# Substitutions in a minibinder against ribosomal protein uL18

The target was large ribosomal subunit protein uL18.

Target sequence: MISKPDKNKTRQRRHARVRGKISGTSERPRLNIFRSNKNIYAQLIDDVAGVTLASASTLDKDIKDPENKTAASAQVGALIAKRAVADGHKVVVFDRGGYLYHGRVAALAEAARENGLEF

Starting minibinder: QEEFSEGLSAELAEGYAEMILRFAQDANRSYEDTARQIMRENPQYTENDRRILVRMAERMAAQQ

Folding the sequences together gives this model.
Amino acid sequence: MISKPDKNKTRQRRHARVRGKISGTSERPRLNIFRSNKNIYAQLIDDVAGVTLASASTLDKDIKDPENKTAASAQVGALIAKRAVADGHKVVVFDRGGYLYHGRVAALAEAARENGLEF
Amino acid sequence: QEEFSEGLSAELAEGYAEMILRFAQDANRSYEDTARQIMRENPQYTENDRRILVRMAERMAAQQ
């Protein structure tokens, strides 16, 4: 059986290399993202405790009629930042999940900074 | 016959199953624990919704 190359496995290999350099803690949790064709998802991770401290995505009912996917991603960034700040987190380590830093990923990150996260 | 609650469309359910799968993988957590965390932030969904979503995530994982 022959199958096409799996682009997600290529992204996962890149992500594994980054993960060798970064890790989240309760004092500086890891802001991780995953981007699909339809959605973008973010979670704030304490890798020591093995828990997700906060999350947000384009699935949230709090996302308000975004103009486009970039605007939706900015709203996700604002939402994860507000949830994180409410939970007492401010300084985080950004983990872009093996994606390039532009477009939807950049919009999410910029909005998170604007709403109180430092990274 | 298992059905999602009224507010959880098939499209939303697919998105949540994807979220469970990817969050669990990236945080090195079980699908069950991940789903419970997500549902805590979405109290409009039921325990039955959570169970079905976990099964969907497990099926997605098996296809990788």

All structures and effects on binding described here were predicted by a model, not measured in a laboratory.

## Step 1: D26E

Binder D26, in helix 1, lay against target N32 and made a backbone hydrogen bond with target R30. Lengthening it to glutamate was computed to be favorable, and the variant became the incumbent, the design on which the next step was built.

E26 kept the N32 contact and formed a salt bridge with R30. The extra methylene probably brought the carboxylate within reach of the arginine, outweighing the nearby like charge of target D95.

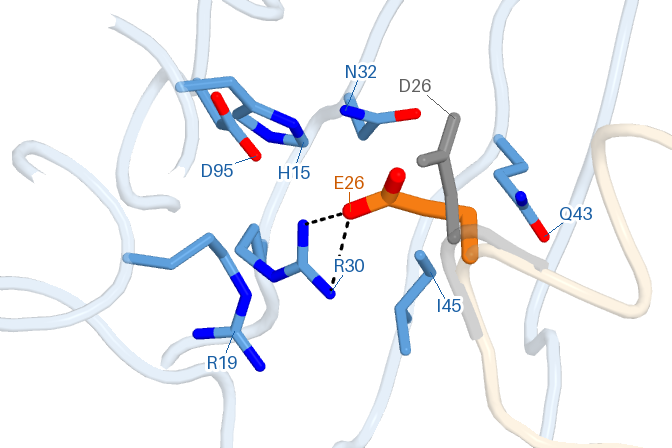
D26E near target R30, N32 and D95, with the old side chain gray, the new one orange and target residues blue. Dashes in these pictures mark polar contacts in a single prediction; the discussion ignores those that don't recur across predictions.

## Step 2: R29K

Binder R29, in the loop after helix 1, rested against target G50 and V51. Lysine was computed to be neutral, so the incumbent kept arginine.

K29 touched the same residues, and binder E26 gained a backbone hydrogen bond with target R30. Either long, basic side chain apparently served here.

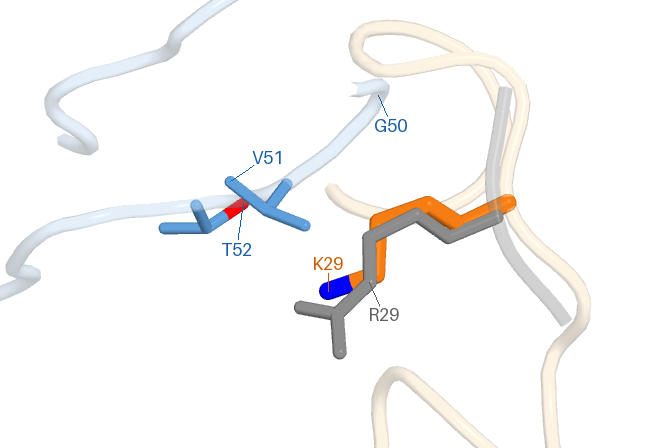
R29K beside target G50, V51 and T52.

## Step 3: Y16S/F23Y

In helix 1, binder Y16 leaned on target L59, while binder F23 covered target Y41, A42, Q43 and S55 and made a backbone hydrogen bond with Q43. The paired substitutions were computed to be strongly unfavorable and were dropped.

Y23 kept those contacts and added a hydrogen bond to the A42 backbone. However, S16 scarcely reached L59, and binder M19 lost contact with target S57. Reduced nonpolar packing was a plausible cause, although the new hydroxyl at position 23 may also have carried a cost.

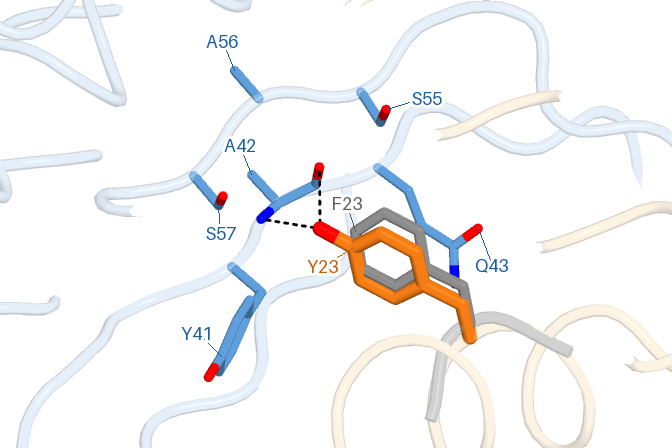
F23Y among target Y41, A42, Q43 and S55.

## Step 4: Y16D/M19F

Binder Y16 touched target L59, and M19, a turn further along helix 1, lay against target Y41 and S57. Replacing both was computed to be highly unfavorable, leaving the incumbent in place.

The variant could not be placed reliably on the target, so its contacts were unknown. A charge beside a leucine or a rigid ring in place of flexible methionine could each have spoiled the fit.

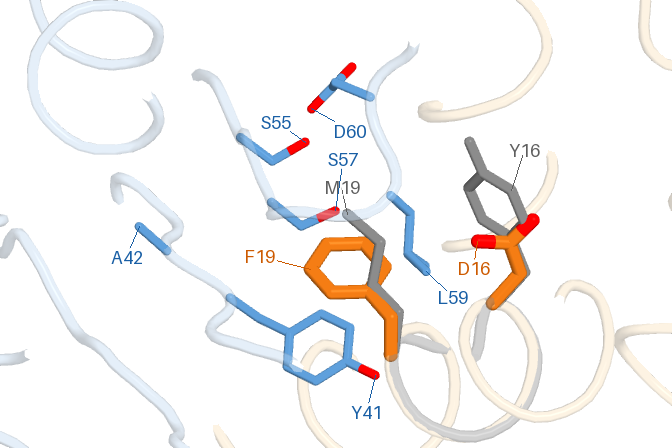
Y16D/M19F laid onto the incumbent's pose, near target Y41, S57, L59 and D60.

## Step 5: E11I/A27I

Binder E11 formed a salt bridge with target K38, and A27, further along helix 1, touched target I45. Isoleucine at both positions was computed to be favorable, and both entered the incumbent.

I11 made no consistent target contact. I27 reached target V51 as well as I45, while binder R29 gave up its V51 contact. Better coverage of this hydrophobic patch was the likely benefit, but this step alone did not separate the two substitutions.

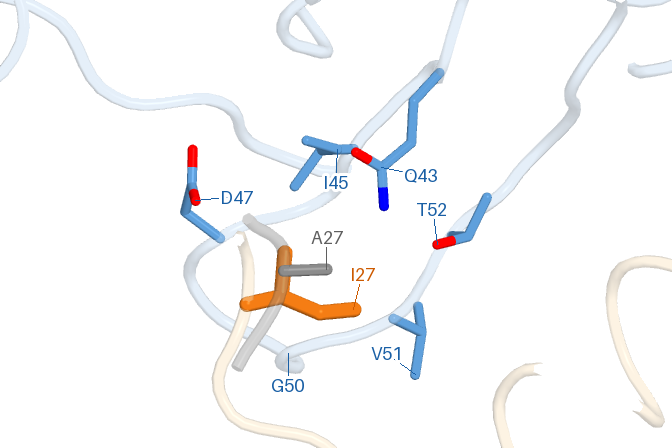
A27I beside target I45 and V51.

## Step 6: I38Q/Q44W

Binder I38, in helix 2, only grazed target S55, and binder Q44, in a loop, had similarly little contact with target K61. This combination was computed to be unfavorable and was not kept.

W44 settled against K61, whereas Q38 found no lasting partner on the target. Elsewhere, binder M19 left target S57, binder F23 lost its backbone hydrogen bond with target Q43, and binder R29 lost a hydrogen bond to the backbone of target G50. The added peripheral contact seemingly could not repay the disturbance to the main interface.

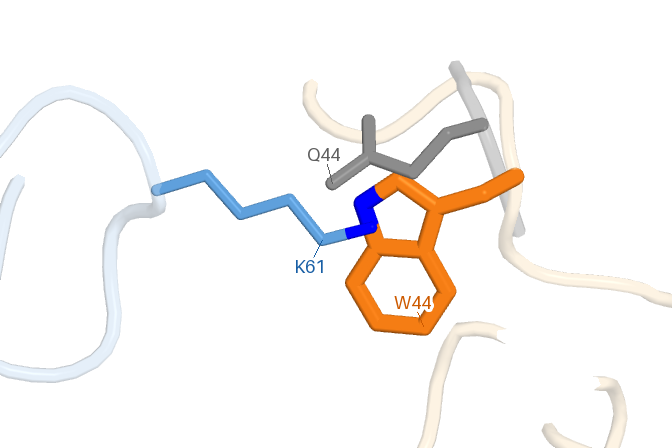
Q44W next to target K61.

## Step 7: E26W/Q44D

In the incumbent, binder E26 formed salt bridges with target R19 and R30 and touched target N32, while binder Q44 brushed target K61. The pair was computed to be strongly unfavorable, and the incumbent stood.

No dependable pose emerged. Tryptophan could not have preserved the salt bridges, which offered a likely explanation, though the aspartate's contribution remained unknown.

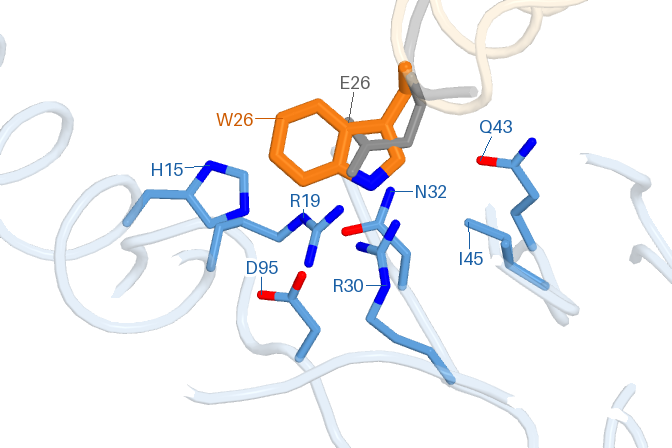
E26W laid onto the incumbent's pose, among target R19, R30, N32 and D95.

## Step 8: R22L

Binder R22, in helix 1, lay against target F34. Leucine here was computed to be favorable and was carried forward.

L22 contacted both F34 and target Y41, and binder E26 now also touched F34. A compact hydrophobic side chain probably suited these aromatic rings better than a long, charged one, especially on a target already rich in basic residues.

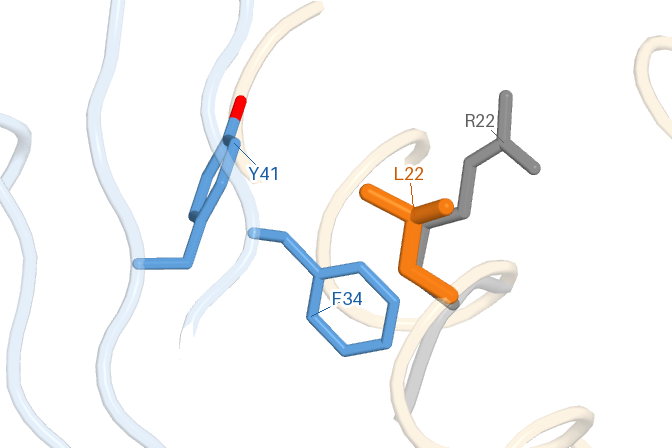
R22L beside target F34 and Y41.

## Step 9: Y16F

Binder Y16 rested on target L59, and this substitution removed only its hydroxyl. The change was computed to be neither favorable nor unfavorable, so tyrosine stayed.

F16 kept the L59 contact, suggesting that the ring did the packing and the hydroxyl added little.

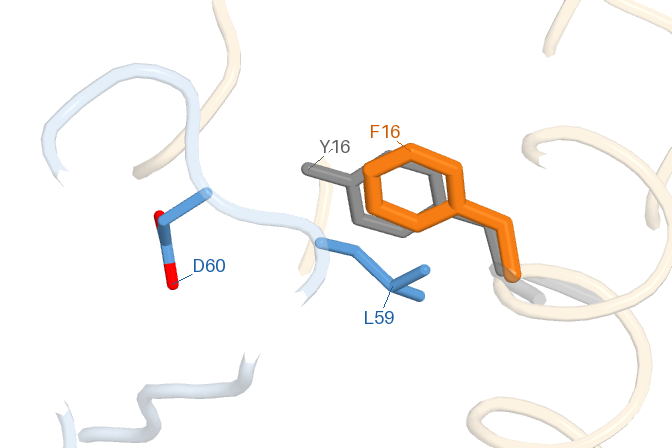
Y16F near target L59 and D60.

## Step 10: I27A

Binder I27 spanned target I45 and V51. Restoring the original alanine, with binder I11 still in place, was computed to be unfavorable, and the incumbent retained I27.

A27 reached only I45, while binder F23 gained contact with target A42. This reversal isolated position 27 and supported the inference that covering V51 had contributed in step 5. It did not establish whether E11I had helped.

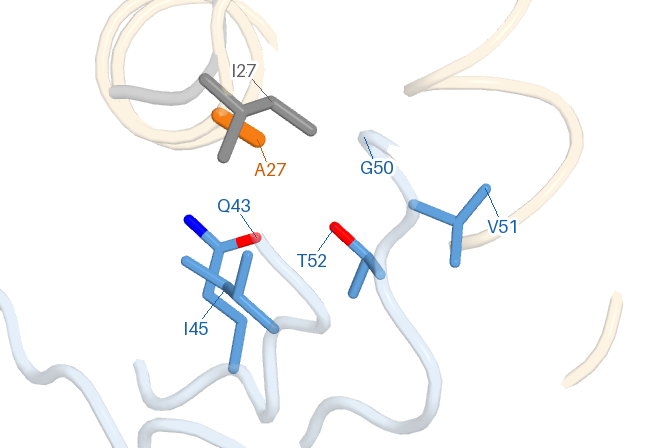
I27A beside target I45 and V51.

## Step 11: E26D

Binder E26 paired with target R19 and R30 and lay against target N32, F34 and Q43. Shortening it to aspartate was computed to be unfavorable by a wide margin, so glutamate remained.

D26 kept the R30 salt bridge and the F34 contact and hydrogen-bonded to Q43, but it lost R19 and N32 while staying close to target D95. Binder F23 gained contact with target A42 but lost its backbone hydrogen bond with Q43. Negative charge alone was apparently insufficient without the length to reach both arginines.

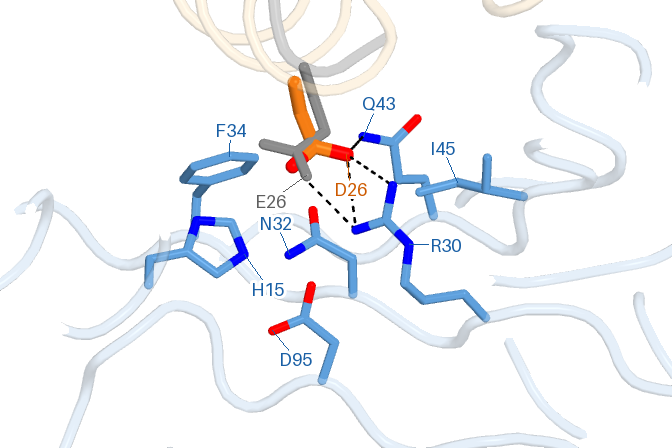
E26D among target R30, N32, F34, Q43 and D95.

## Step 12: E41Q

Binder E41, in helix 2, lay along target R83 and formed a salt bridge with it. The substitution to glutamine was computed to be neutral and was not adopted.

Q41 stayed against R83 and hydrogen-bonded to it. A polar partner of similar length seemed sufficient here, a reminder that a salt bridge need not be worth more than an uncharged hydrogen bond.

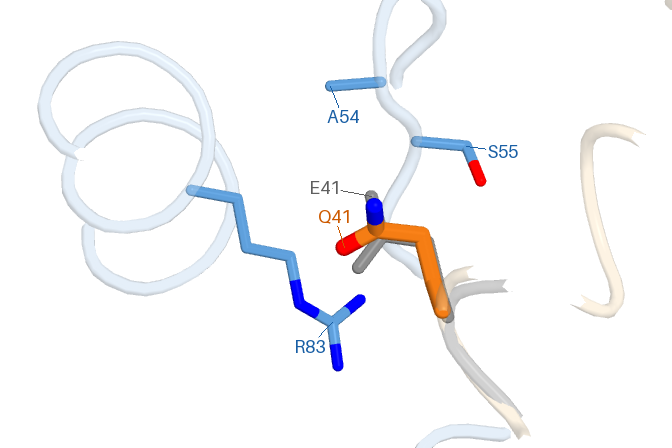
E41Q near target A54, S55 and R83.

## Step 13: E26R/Q44F

Binder E26 bridged target R19 and R30, while the binder's loop residue Q44 made only glancing contact with target K61. Together, these substitutions were computed to be highly unfavorable and were discarded.

The prediction gave no trustworthy arrangement of the complex. An arginine facing target arginines would plausibly have turned attraction into repulsion, although an effect of Q44F could not be excluded.

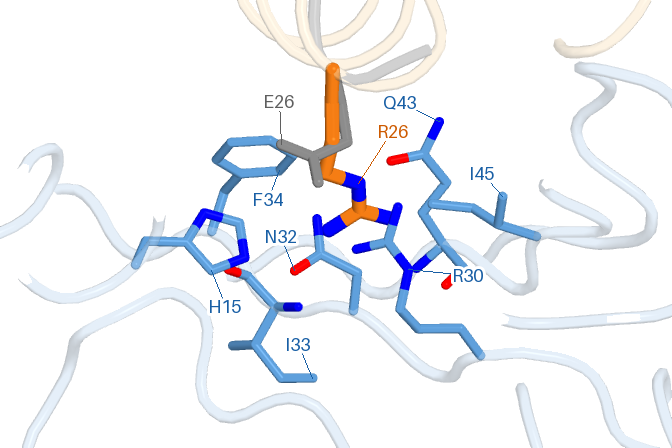
E26R laid onto the incumbent's pose, near target H15, R30, N32 and F34.

## Step 14: I27A/Q37V

Binder I27 covered target I45 and V51, and binder Q37, in helix 2, hydrogen-bonded to target T52. The double substitution was computed to be unfavorable, and the incumbent was unchanged.

A27 again lost V51, and V37 touched T52 without the hydrogen bond. Binder E26 gained a hydrogen bond to target H15 and packing against target R30, while binder F23 gained target A42 and lost its backbone hydrogen bond with target Q43. Since I27A alone had fared similarly, it could have accounted for the result, with Q37V offering no evident rescue.

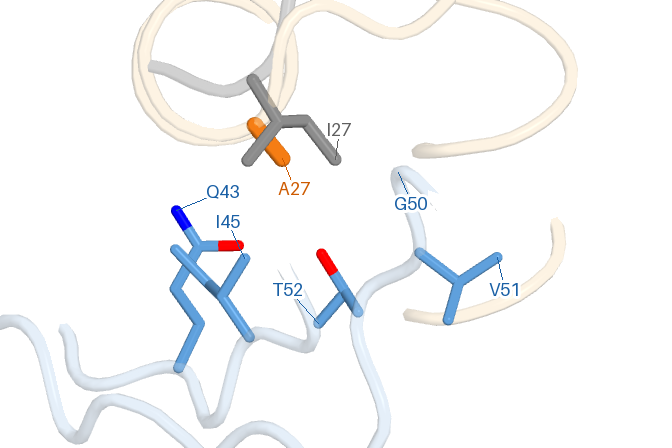
I27A near target I45, V51 and T52.

## Step 15: Y16F/F23M

Binder Y16 touched target L59, while binder F23 sat among target F34, Y41, Q43 and S55. This pair was computed to be roughly neutral, so the incumbent kept Y16 and F23.

F16 still met L59. M23 lost the aromatic neighbors but kept Q43, S55 and the backbone hydrogen bond with Q43, and it added target T52. Given that Y16F alone had been neutral, flexible methionine appeared able to stand in for the ring at position 23.

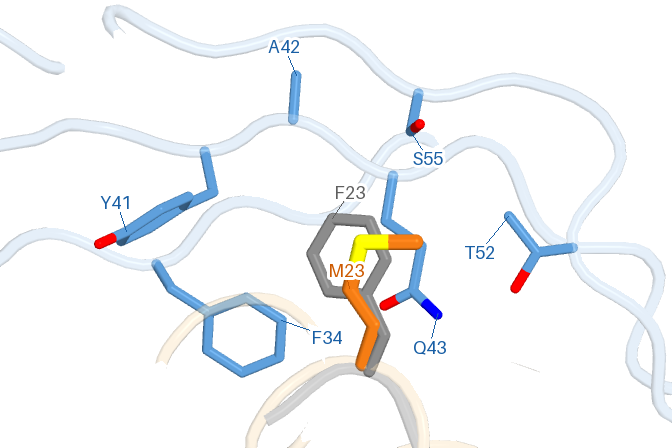
F23M among target F34, Y41, Q43, T52 and S55.

## Step 16: L22D

Binder L22 nestled against target F34 and Y41. Aspartate at this position was computed to be strongly unfavorable, and leucine was retained.

The binder adopted a different pose, in which D22 touched target N37 and hydrogen-bonded to its side chain and backbone. Burying a carboxylate against the aromatic patch would have stripped it of water without supplying a countercharge, which probably disfavored the earlier pose.

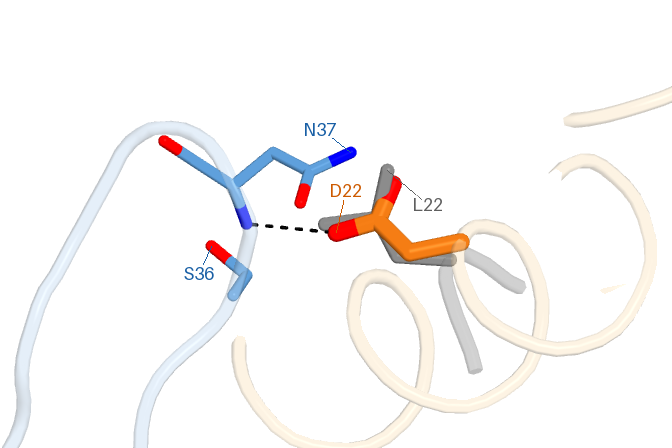
L22D near target S36 and N37, with the incumbent laid onto the variant's pose.

## Step 17: F23I/I27K

Binder F23 contacted target F34, Y41, Q43 and S55, and binder I27 lay over target I45 and V51. Changing both was computed to be very unfavorable, and neither substitution was kept.

The binder's placement was too uncertain for contacts to be read. Lysine may have put a charge on a hydrophobic patch, and β-branched isoleucine may have lacked the reach of phenylalanine or methionine, but these effects were not separated.

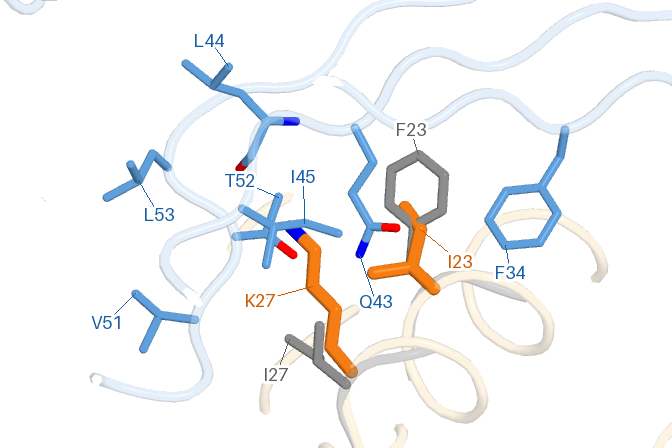
F23I/I27K laid onto the incumbent's pose, near target F34, Q43, I45 and V51.

## The final design and the target's preferences

The best design was the incumbent from step 8, carrying E11I/R22L/D26E/A27I. It was computed to be far more favorable than the start, and its interface was predicted with confidence.

Final minibinder: QEEFSEGLSAILAEGYAEMILLFAQEINRSYEDTARQIMRENPQYTENDRRILVRMAERMAAQQ

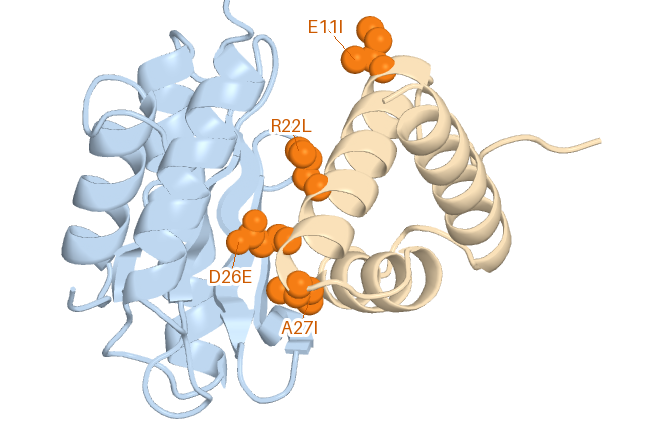
The final complex, with the target pale blue, the binder pale orange and side chains that differ from the start as orange spheres.

The predictions favored a binder whose helix 1 laid a largely hydrophobic face across the target's strands. That meant leucine at binder position 22 against target F34 and Y41, phenylalanine or methionine at 23 over target Q43 and S55, and isoleucine at 27 across target I45 and V51. Either tyrosine or phenylalanine at 16 served against target L59. Binder M19 met target Y41 and S57, though it was never varied alone.

Beside this face, the predictions favored glutamate at binder position 26, long enough to pair with both target R19 and R30. Helix 2 supplied polar contacts from Q37 to target T52 and from position 41 to target R83, where glutamate and glutamine did about equally well.

The clearest things to avoid were a shorter acid at 26, an acid at 22 and a small side chain at 27. Paired substitutions also argued, less directly, against tryptophan or arginine at 26, small polar residues at 16, and isoleucine at 23 together with lysine at 27. No variant that altered loop position 44 was predicted to improve binding.